Our target is the FAD-binding FR-type domain from the electron transfer subunit of Shouchella clausii dihydroorotate dehydrogenase B (NAD(+)). The site is a patch of strands, loops and a little helix, rich in glutamate and lysine, and the binder is an antibody Fv.

Here is the target: KKQGRLTIVKQTEVARDSYELVLEGELVKHMSQPGQFLHVRVDESEDLLLRRPISIANIDPEKEQVTMIYRAGGAGTKRLAAQRVGTEVDVLGPLGQGFPL

And here is the starting design: VH: DVQLQESGPSLVKPSQTLSLTCSVTGDSITNYRSSWIRKFPGNRLEYMGYVNAAGVTYYNPSLKSRISITRDTSKNQYYLDLNSVTTEDTATYYCANKNLAYWGQGTLVTVSA VL: DIVLTQSPATLSVTPGNSVSLSCRASQSVEKYLHWYQQKSHESPRLLIKFANELESGIPSRFSGSGSGTDFTLSINSVETEDFGMYFCQQRESRLRTFGGGTKLEIK

Predicted structure:
Amino acid sequence: KKQGRLTIVKQTEVARDSYELVLEGELVKHMSQPGQFLHVRVDESEDLLLRRPISIANIDPEKEQVTMIYRAGGAGTKRLAAQRVGTEVDVLGPLGQGFPL
Amino acid sequence: DVQLQESGPSLVKPSQTLSLTCSVTGDSITNYRSSWIRKFPGNRLEYMGYVNAAGVTYYNPSLKSRISITRDTSKNQYYLDLNSVTTEDTATYYCANKNLAYWGQGTLVTVSA
Amino acid sequence: DIVLTQSPATLSVTPGNSVSLSCRASQSVEKYLHWYQQKSHESPRLLIKFANELESGIPSRFSGSGSGTDFTLSINSVETEDFGMYFCQQRESRLRTFGGGTKLEIK
Repeated sequence: KKQGRLTIVKQTEVARDSYELVLEGELVKHMSQPGQFLHVRVDESEDLLLRRPISIANIDPEKEQVTMIYRAGGAGTKRLAAQRVGTEVDVLGPLGQGFPL
Repeated sequence: DVQLQESGPSLVKPSQTLSLTCSVTGDSITNYRSSWIRKFPGNRLEYMGYVNAAGVTYYNPSLKSRISITRDTSKNQYYLDLNSVTTEDTATYYCANKNLAYWGQGTLVTVSA
Repeated sequence: DIVLTQSPATLSVTPGNSVSLSCRASQSVEKYLHWYQQKSHESPRLLIKFANELESGIPSRFSGSGSGTDFTLSINSVETEDFGMYFCQQRESRLRTFGGGTKLEIK
């Protein structure tokens, strides 16, 4: 639906190759349900870009923060997992309807 | 519960730097966006800027050349510096977080020769 | 900057009566309009978030409505503790802006 840049405010390996990622920014106010997806891109390189569809695990509209849990199985997600707090990522979303109502 | 408390001088001379501290208890400043707002005589409120959970700042463009917001996560404090003040900077200054859901009690700063 | 215009500037009311306060935005802020109360010598208190969501701990006599550019704060059966200033605030943009306020005073 929308595109914008969000800031990584937390990224923690919570299990082998699985990461908890928390993003903050104005785009979060348009997100409404866990299970919707975001396409996330670490940089502008088209050779590596490929925005990855990652599901939303939690939304905190008061903090304007969104939490995502993902596995770093491919090149894009491994690059995402290597990013430090304070890095901005390019985000397209939210997409999808979320978990079945 | 989160509590915020402003501290600093109540009187600042023109051309000096106004420096304030916000002390936060009840939660870490690394979890929220931390803001400064001021209220002028006559009840006009102005959003001054923030430092977010990752330490990245945003400033009101009208203040951008004069404002600095910093923090010390080990003390759970964040700070306002406003340079080159004039009498027009006389206001009650508030710190606030969680998208302005929680506010400190405010501190009046008077800029006068 | 998104300008918020509140009206009236002052509203005199007898306790027990109901009132409505207006906030109009210079451009659409969708639902990202919030209402605050500020009594003398106190800090602002969040009443209504996202145009119509009552903040926890706020009495149900307060309600909000509107979207886009026109918003209303309603107080049903005003109590003596409700007198003070009321501000609207938008966060559709990164630069948050506030209305000029409505003073609610005893008639």

Every structure and outcome we discuss comes from computer prediction, and none has been measured at the bench. Binder residues carry H: for the heavy chain or L: for the light, target residues have no prefix, and numbering runs sequentially along each chain.

At the outset, the heavy chain faces V9, E24 and the stretch from E62 to Q65, while the light chain meets K29 and E62. Both chains reach E26 and E64. We compare each mutant with the parent sequence, meaning the best design up to that point.

We begin in CDR-L1 with L:Y32R, and predicted affinity decreases. The tyrosine lies against K29 and hydrogen bonds to its backbone. With arginine, the antibody cannot be placed reliably on the target, so we have no new contacts to read. Trading an aromatic ring for a positive charge next to a lysine is a plausible cause.

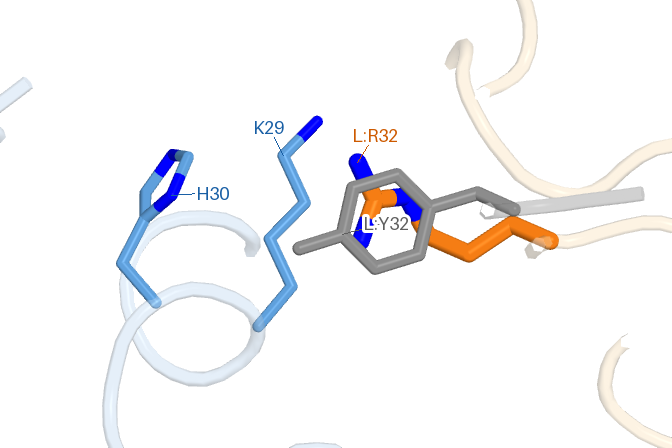
L:Y32R beside K29 and H30, with the old side chain in gray, the new one in orange and target residues in blue. In every panel, a dashed line is a polar contact in that particular model; the discussion ignores those that don't recur across predictions.

In CDR-H1, H:R33A is predicted to bind more weakly. The arginine forms salt bridges with E24, E26 and E64, its broad, positively charged tip well suited to a cluster of carboxylates. Alanine has neither the charge nor the reach, which probably explains why no dependable binding arrangement emerges.

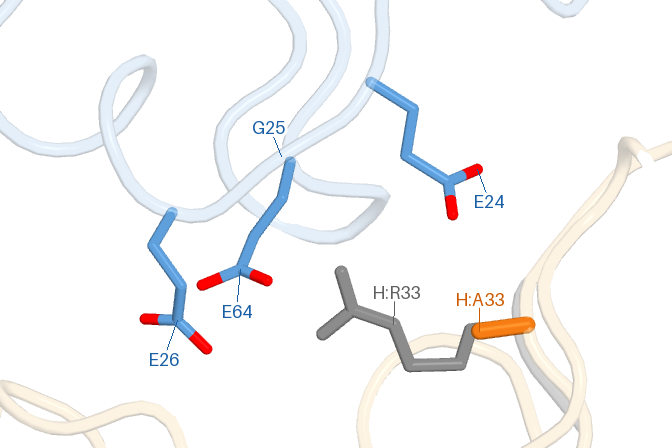
H:R33A with target residues E24, G25, E26 and E64.

Next comes H:A53Y in CDR-H2, which is predicted to bind worse. The alanine's methyl group rests on V9, a small hydrophobic contact in a largely polar site. The tyrosine mutant's position on the target is uncertain. We can suspect that the ring is too bulky for the space, although one substitution cannot establish a size limit.

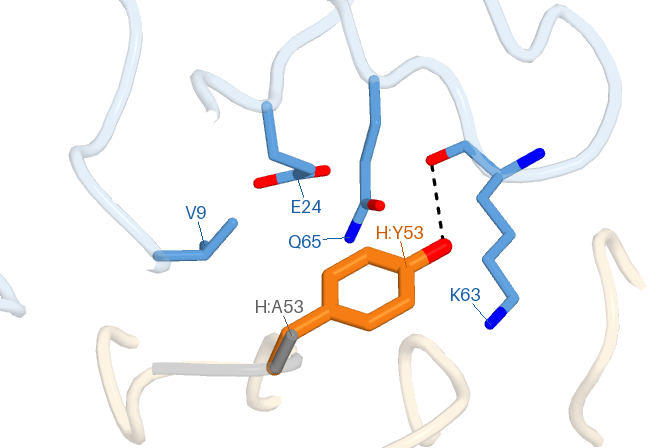
H:A53Y among V9, E24, K63 and Q65.

One residue earlier, H:N52E decreases predicted affinity. The asparagine sits against E24 and hydrogen bonds to it. Glutamate replaces an amide that can donate a hydrogen bond with a negative charge that would be expected to repel E24. That remains an inference, because the modelled complex is too uncertain to interpret.

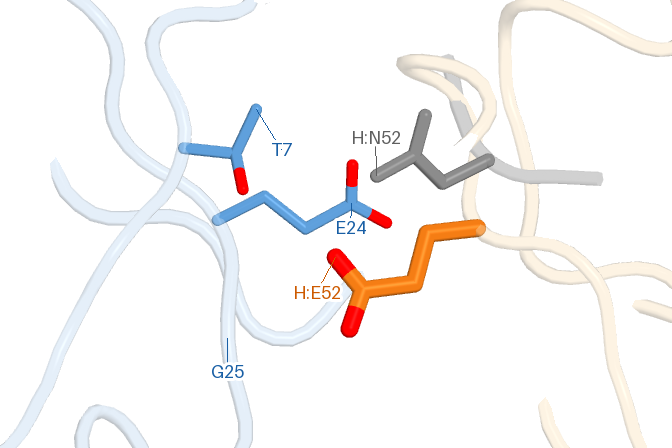
H:N52E near T7, E24 and G25.

Over in CDR-L3, the L:R96L mutant is predicted to bind more weakly. L:R96 makes salt bridges to E26 and E64, so the light chain shares these glutamates with H:R33. Leucine offers them only hydrocarbon, presumably leaving their charge less well compensated, and the mutant finds no convincing fit.

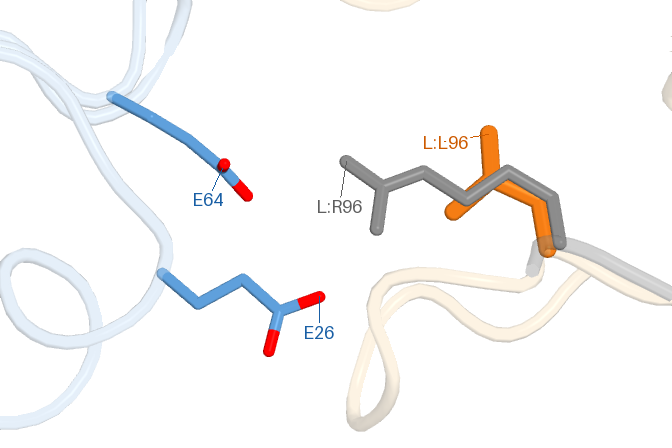
L:R96L with E26 and E64.

Back on the heavy chain, predicted affinity decreases with H:R33T. The parent sequence's salt bridges to E24, E26 and E64 give way to a poorly defined complex. Threonine can hydrogen bond, but it is short and neutral. Taken with alanine, it suggests that this position needs length, positive charge or both.

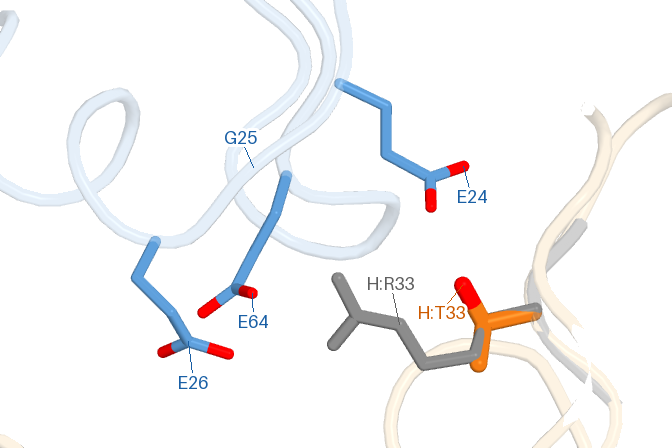
H:R33T, laid onto the parent sequence's pose, with E24, G25, E26 and E64.

Now take L:S93G in CDR-L3, which is predicted to bind worse. The serine only grazes E26 and K29, yet the glycine mutant has no reliable placement. The contacts do not explain this. Glycine may loosen a loop whose other residues engage the target, but that is conjecture. Our parent sequence is still the starting design.

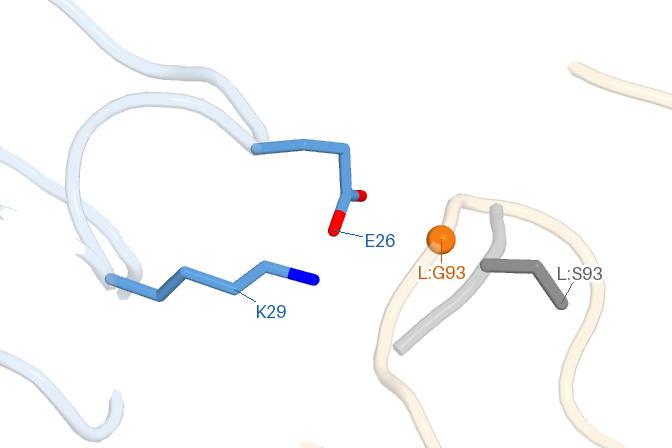
L:S93G beside E26 and K29.

In CDR-H3, H:K98R is predicted to bind more tightly. The lysine lies against E62, whereas the arginine only brushes it, so direct contact does not account for the gain. Arginine keeps the positive charge and spreads it over a flat group with more hydrogen bond donors, which might help organize its surroundings. H:K98R is carried forward into the parent sequence.

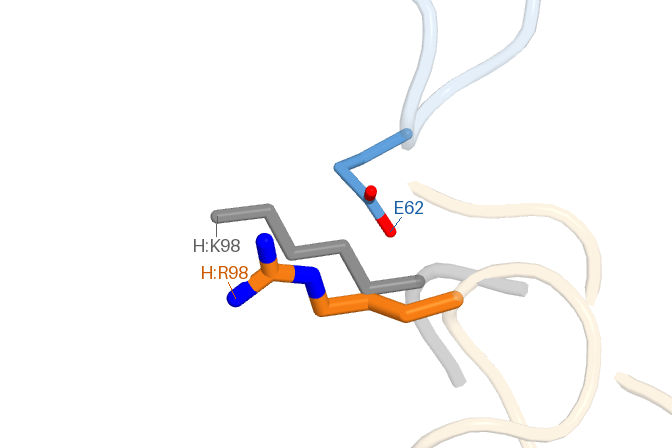
H:K98R next to E62.

On that background, L:R96N brings a large decrease in predicted affinity. The arginine that bridges to E26 and E64 is gone, and the antibody no longer settles into a clear position. Asparagine is polar, but shorter and uncharged, so polarity alone appears insufficient for these glutamates.

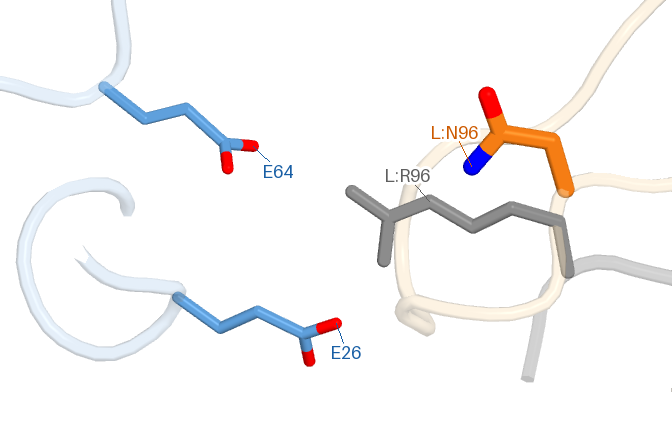
L:R96N with target glutamates E26 and E64.

What about L:R96K? It is predicted to bind far worse. Lysine retains the charge that pairs with E26 and E64, and still we get no trustworthy complex. The likely lesson is that geometry matters too: arginine reaches farther, and its guanidinium can engage neighboring carboxylates in a way that lysine's compact amino group may not match.

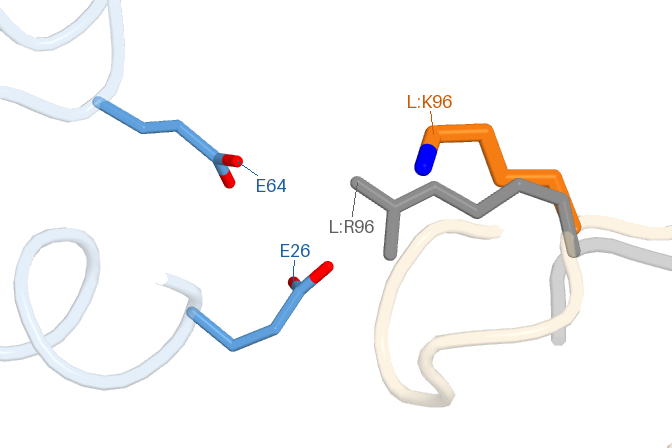
L:R96K, shown with E26 and E64.

Returning to CDR-L1, predicted affinity increases with L:Y32F. In the current parent sequence, the tyrosine lies against K29 and H30 and hydrogen bonds to that target histidine. Phenylalanine gives up the hydrogen bond and keeps the packing. Alongside the arginine mutant, this suggests that the ring is the useful part, and that the hydroxyl's bond may not repay the cost of removing it from water. L:Y32F joins H:K98R in the parent sequence.

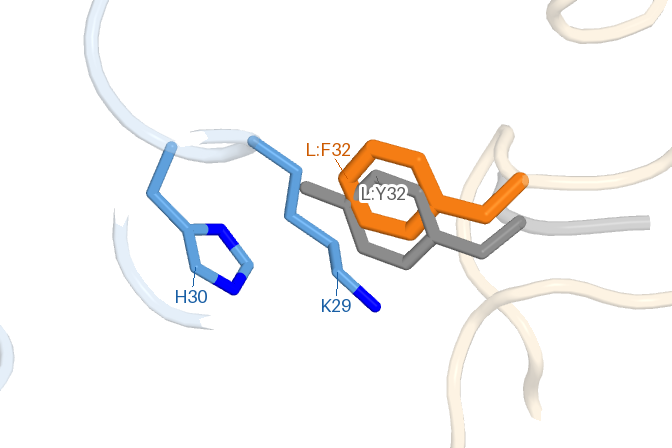
L:Y32F alongside K29 and H30.

With H:N52A, the design is predicted to bind more weakly. Asparagine's hydrogen bond and close fit to E24 shrink to a glancing touch from alanine, and neighboring H:A53 loses its contact with V9. A close approach between the positive charges of L:R96 and K29 also disappears, but any relief is apparently too small to compensate. The asparagine may help seat this part of CDR-H2.

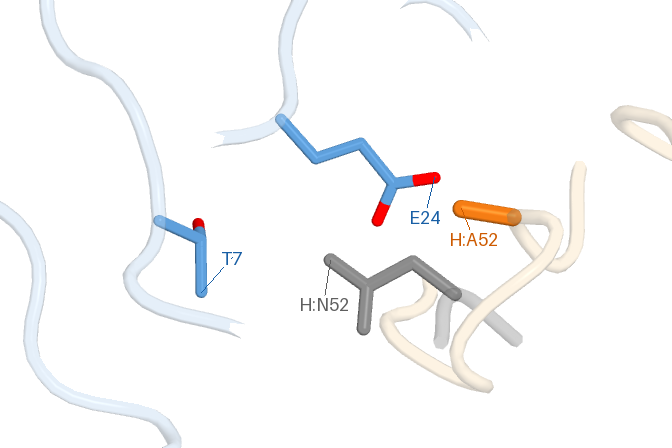
H:N52A with T7 and E24.

L:E92R reverses a charge in CDR-L3, and predicted affinity decreases. The glutamate uses its backbone to hydrogen bond to K29, while the arginine loses that bond and merely skims E26 and K29. Elsewhere, L:F50 gains contact with P61, and L:R91 gains a hydrogen bond to the P61 backbone and contact with E64. However, H:N99 no longer rests on E64, nor L:F32 on H30. A positive charge near K29 may shift the interface, and the new contacts seem not to make up for those lost.

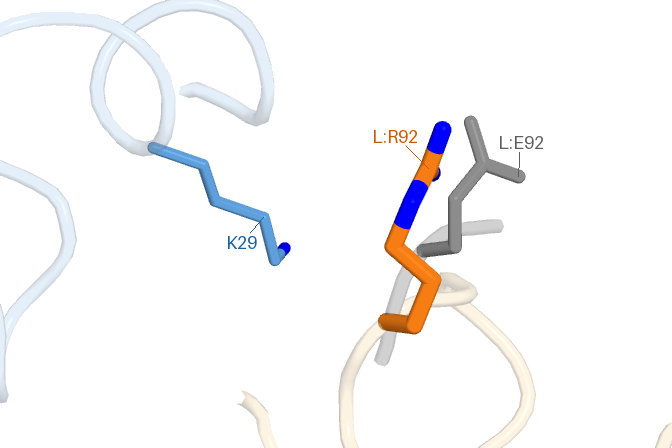
L:E92R near K29.

For L:V29I in CDR-L1, predicted affinity is essentially unchanged. Neither valine nor the slightly larger isoleucine keeps up any contact with the target. L:R91 gains contact with E64 while H:N99 loses its hydrogen bond to the E62 backbone, changes that may offset each other. The parent sequence keeps its valine.

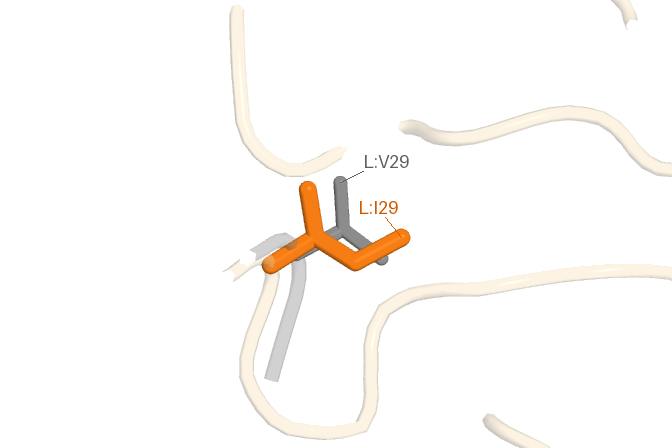
L:V29I, with no target residue close enough to be drawn.

Moving to CDR-H1, H:Y32A is predicted to bind better. Tyrosine sits against K63, and alanine still does, despite its size. The differences appear nearby: H:R33 now nestles against E24, H:R98 meets K63, and H:N99 exchanges its packing against E64 for a hydrogen bond. A reasonable reading is that removing the ring lets these neighbors fit the target more closely. H:Y32A is added to the parent sequence.

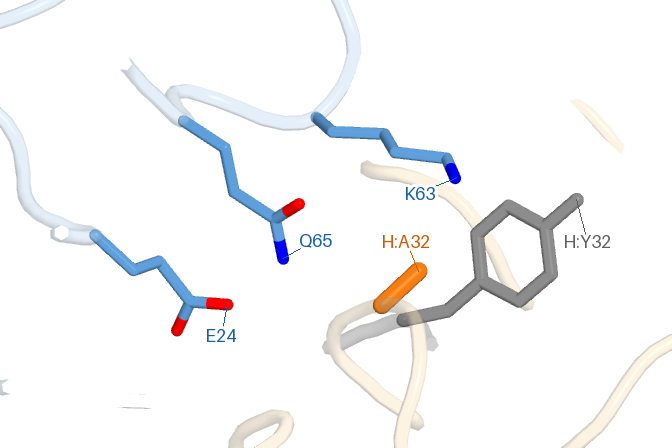
H:Y32A with E24, K63 and Q65.

From there, H:N52S decreases predicted affinity. Serine makes only faint contact with E24, where asparagine both packs and hydrogen bonds, and H:R33 loses its snug contact with the same glutamate. A hydroxyl can donate a hydrogen bond, but this one is probably held too far away. The glutamate, alanine and serine results all fit a need for a donor with asparagine's reach.

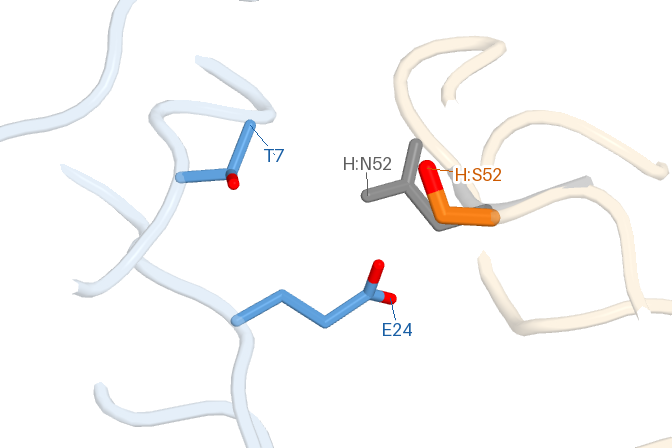
H:N52S beside T7 and E24.

In CDR-L3, L:R94K is predicted to bind about as well as the parent sequence. Both side chains lie against E26 without forming a salt bridge. That may be why lysine can stand in for arginine here, unlike at L:R96: simple packing is less demanding about the shape of the charged tip. The substitution is not carried forward.

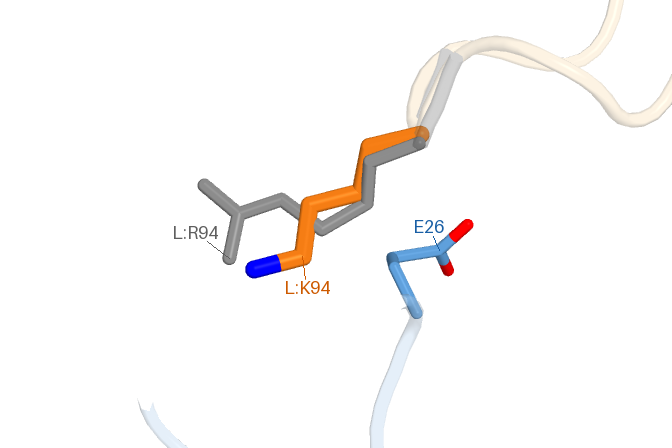
L:R94K next to E26.

Two residues along, L:R96H is predicted to bind worse. Arginine bridges to E26 and E64 despite lying near the like charge of K29, whereas histidine, shorter and mostly neutral, holds no lasting contact with the target. The losses also spread, taking the hydrogen bonds from H:N52 to E24, from H:N99 to E64 and from L:R91 to the P61 backbone. This suggests that L:R96 helps position both chains, and it stays.

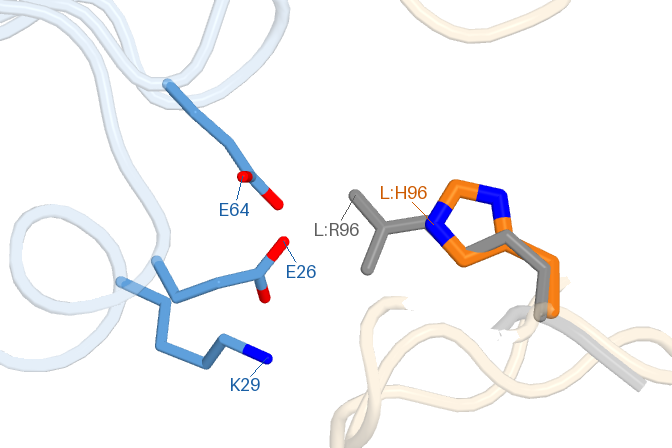
L:R96H among E26, K29 and E64.

The best design overall therefore carries H:K98R, L:Y32F and H:Y32A. It is predicted to bind far more tightly than the starting design, although confidence in its modelled interface is only moderate.

Here is its sequence: VH: DVQLQESGPSLVKPSQTLSLTCSVTGDSITNARSSWIRKFPGNRLEYMGYVNAAGVTYYNPSLKSRISITRDTSKNQYYLDLNSVTTEDTATYYCANRNLAYWGQGTLVTVSA VL: DIVLTQSPATLSVTPGNSVSLSCRASQSVEKFLHWYQQKSHESPRLLIKFANELESGIPSRFSGSGSGTDFTLSINSVETEDFGMYFCQQRESRLRTFGGGTKLEIK

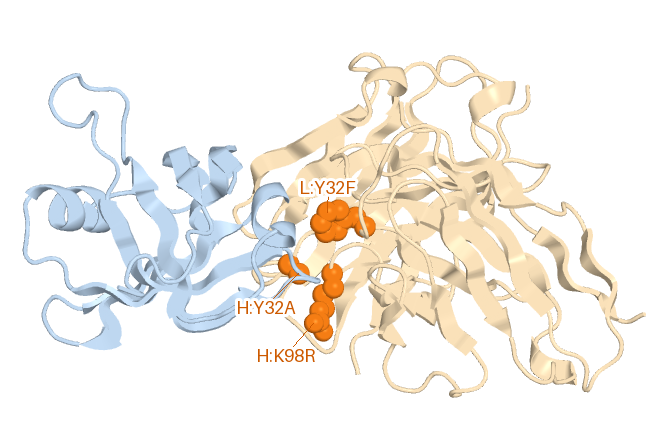
The whole final complex, with the target in pale blue, the binder in pale orange and the side chains that differ from the start as orange spheres.

So what does this target want from a binder? Above all, the predictions favor arginines directed into its acidic cluster, with H:R33 reaching E24, E26 and E64, and L:R96 reaching E26 and E64. Beside them they favor an amide at H:N52 to hydrogen bond with E24. H:N99 and L:R91 also engage E64 and the loop before it, and L:K49 pairs with E62, though no substitution tests those positions.

Around that center, the predictions favor alanine over tyrosine at H:A53, against V9, and at H:A32, against K63. They favor a plain aromatic ring at L:F32, against K29 and H30, and arginine over lysine at H:R98. There is some latitude at L:R94, which accepts lysine, and at L:V29, which accepts isoleucine.

They argue against short, neutral side chains in place of H:R33, and against every replacement tried for L:R96, even lysine. They also disfavor an acidic or shortened side chain at H:N52, glycine at L:S93, and arginine at L:F32 or L:E92, where it would add positive charge beside the target's K29.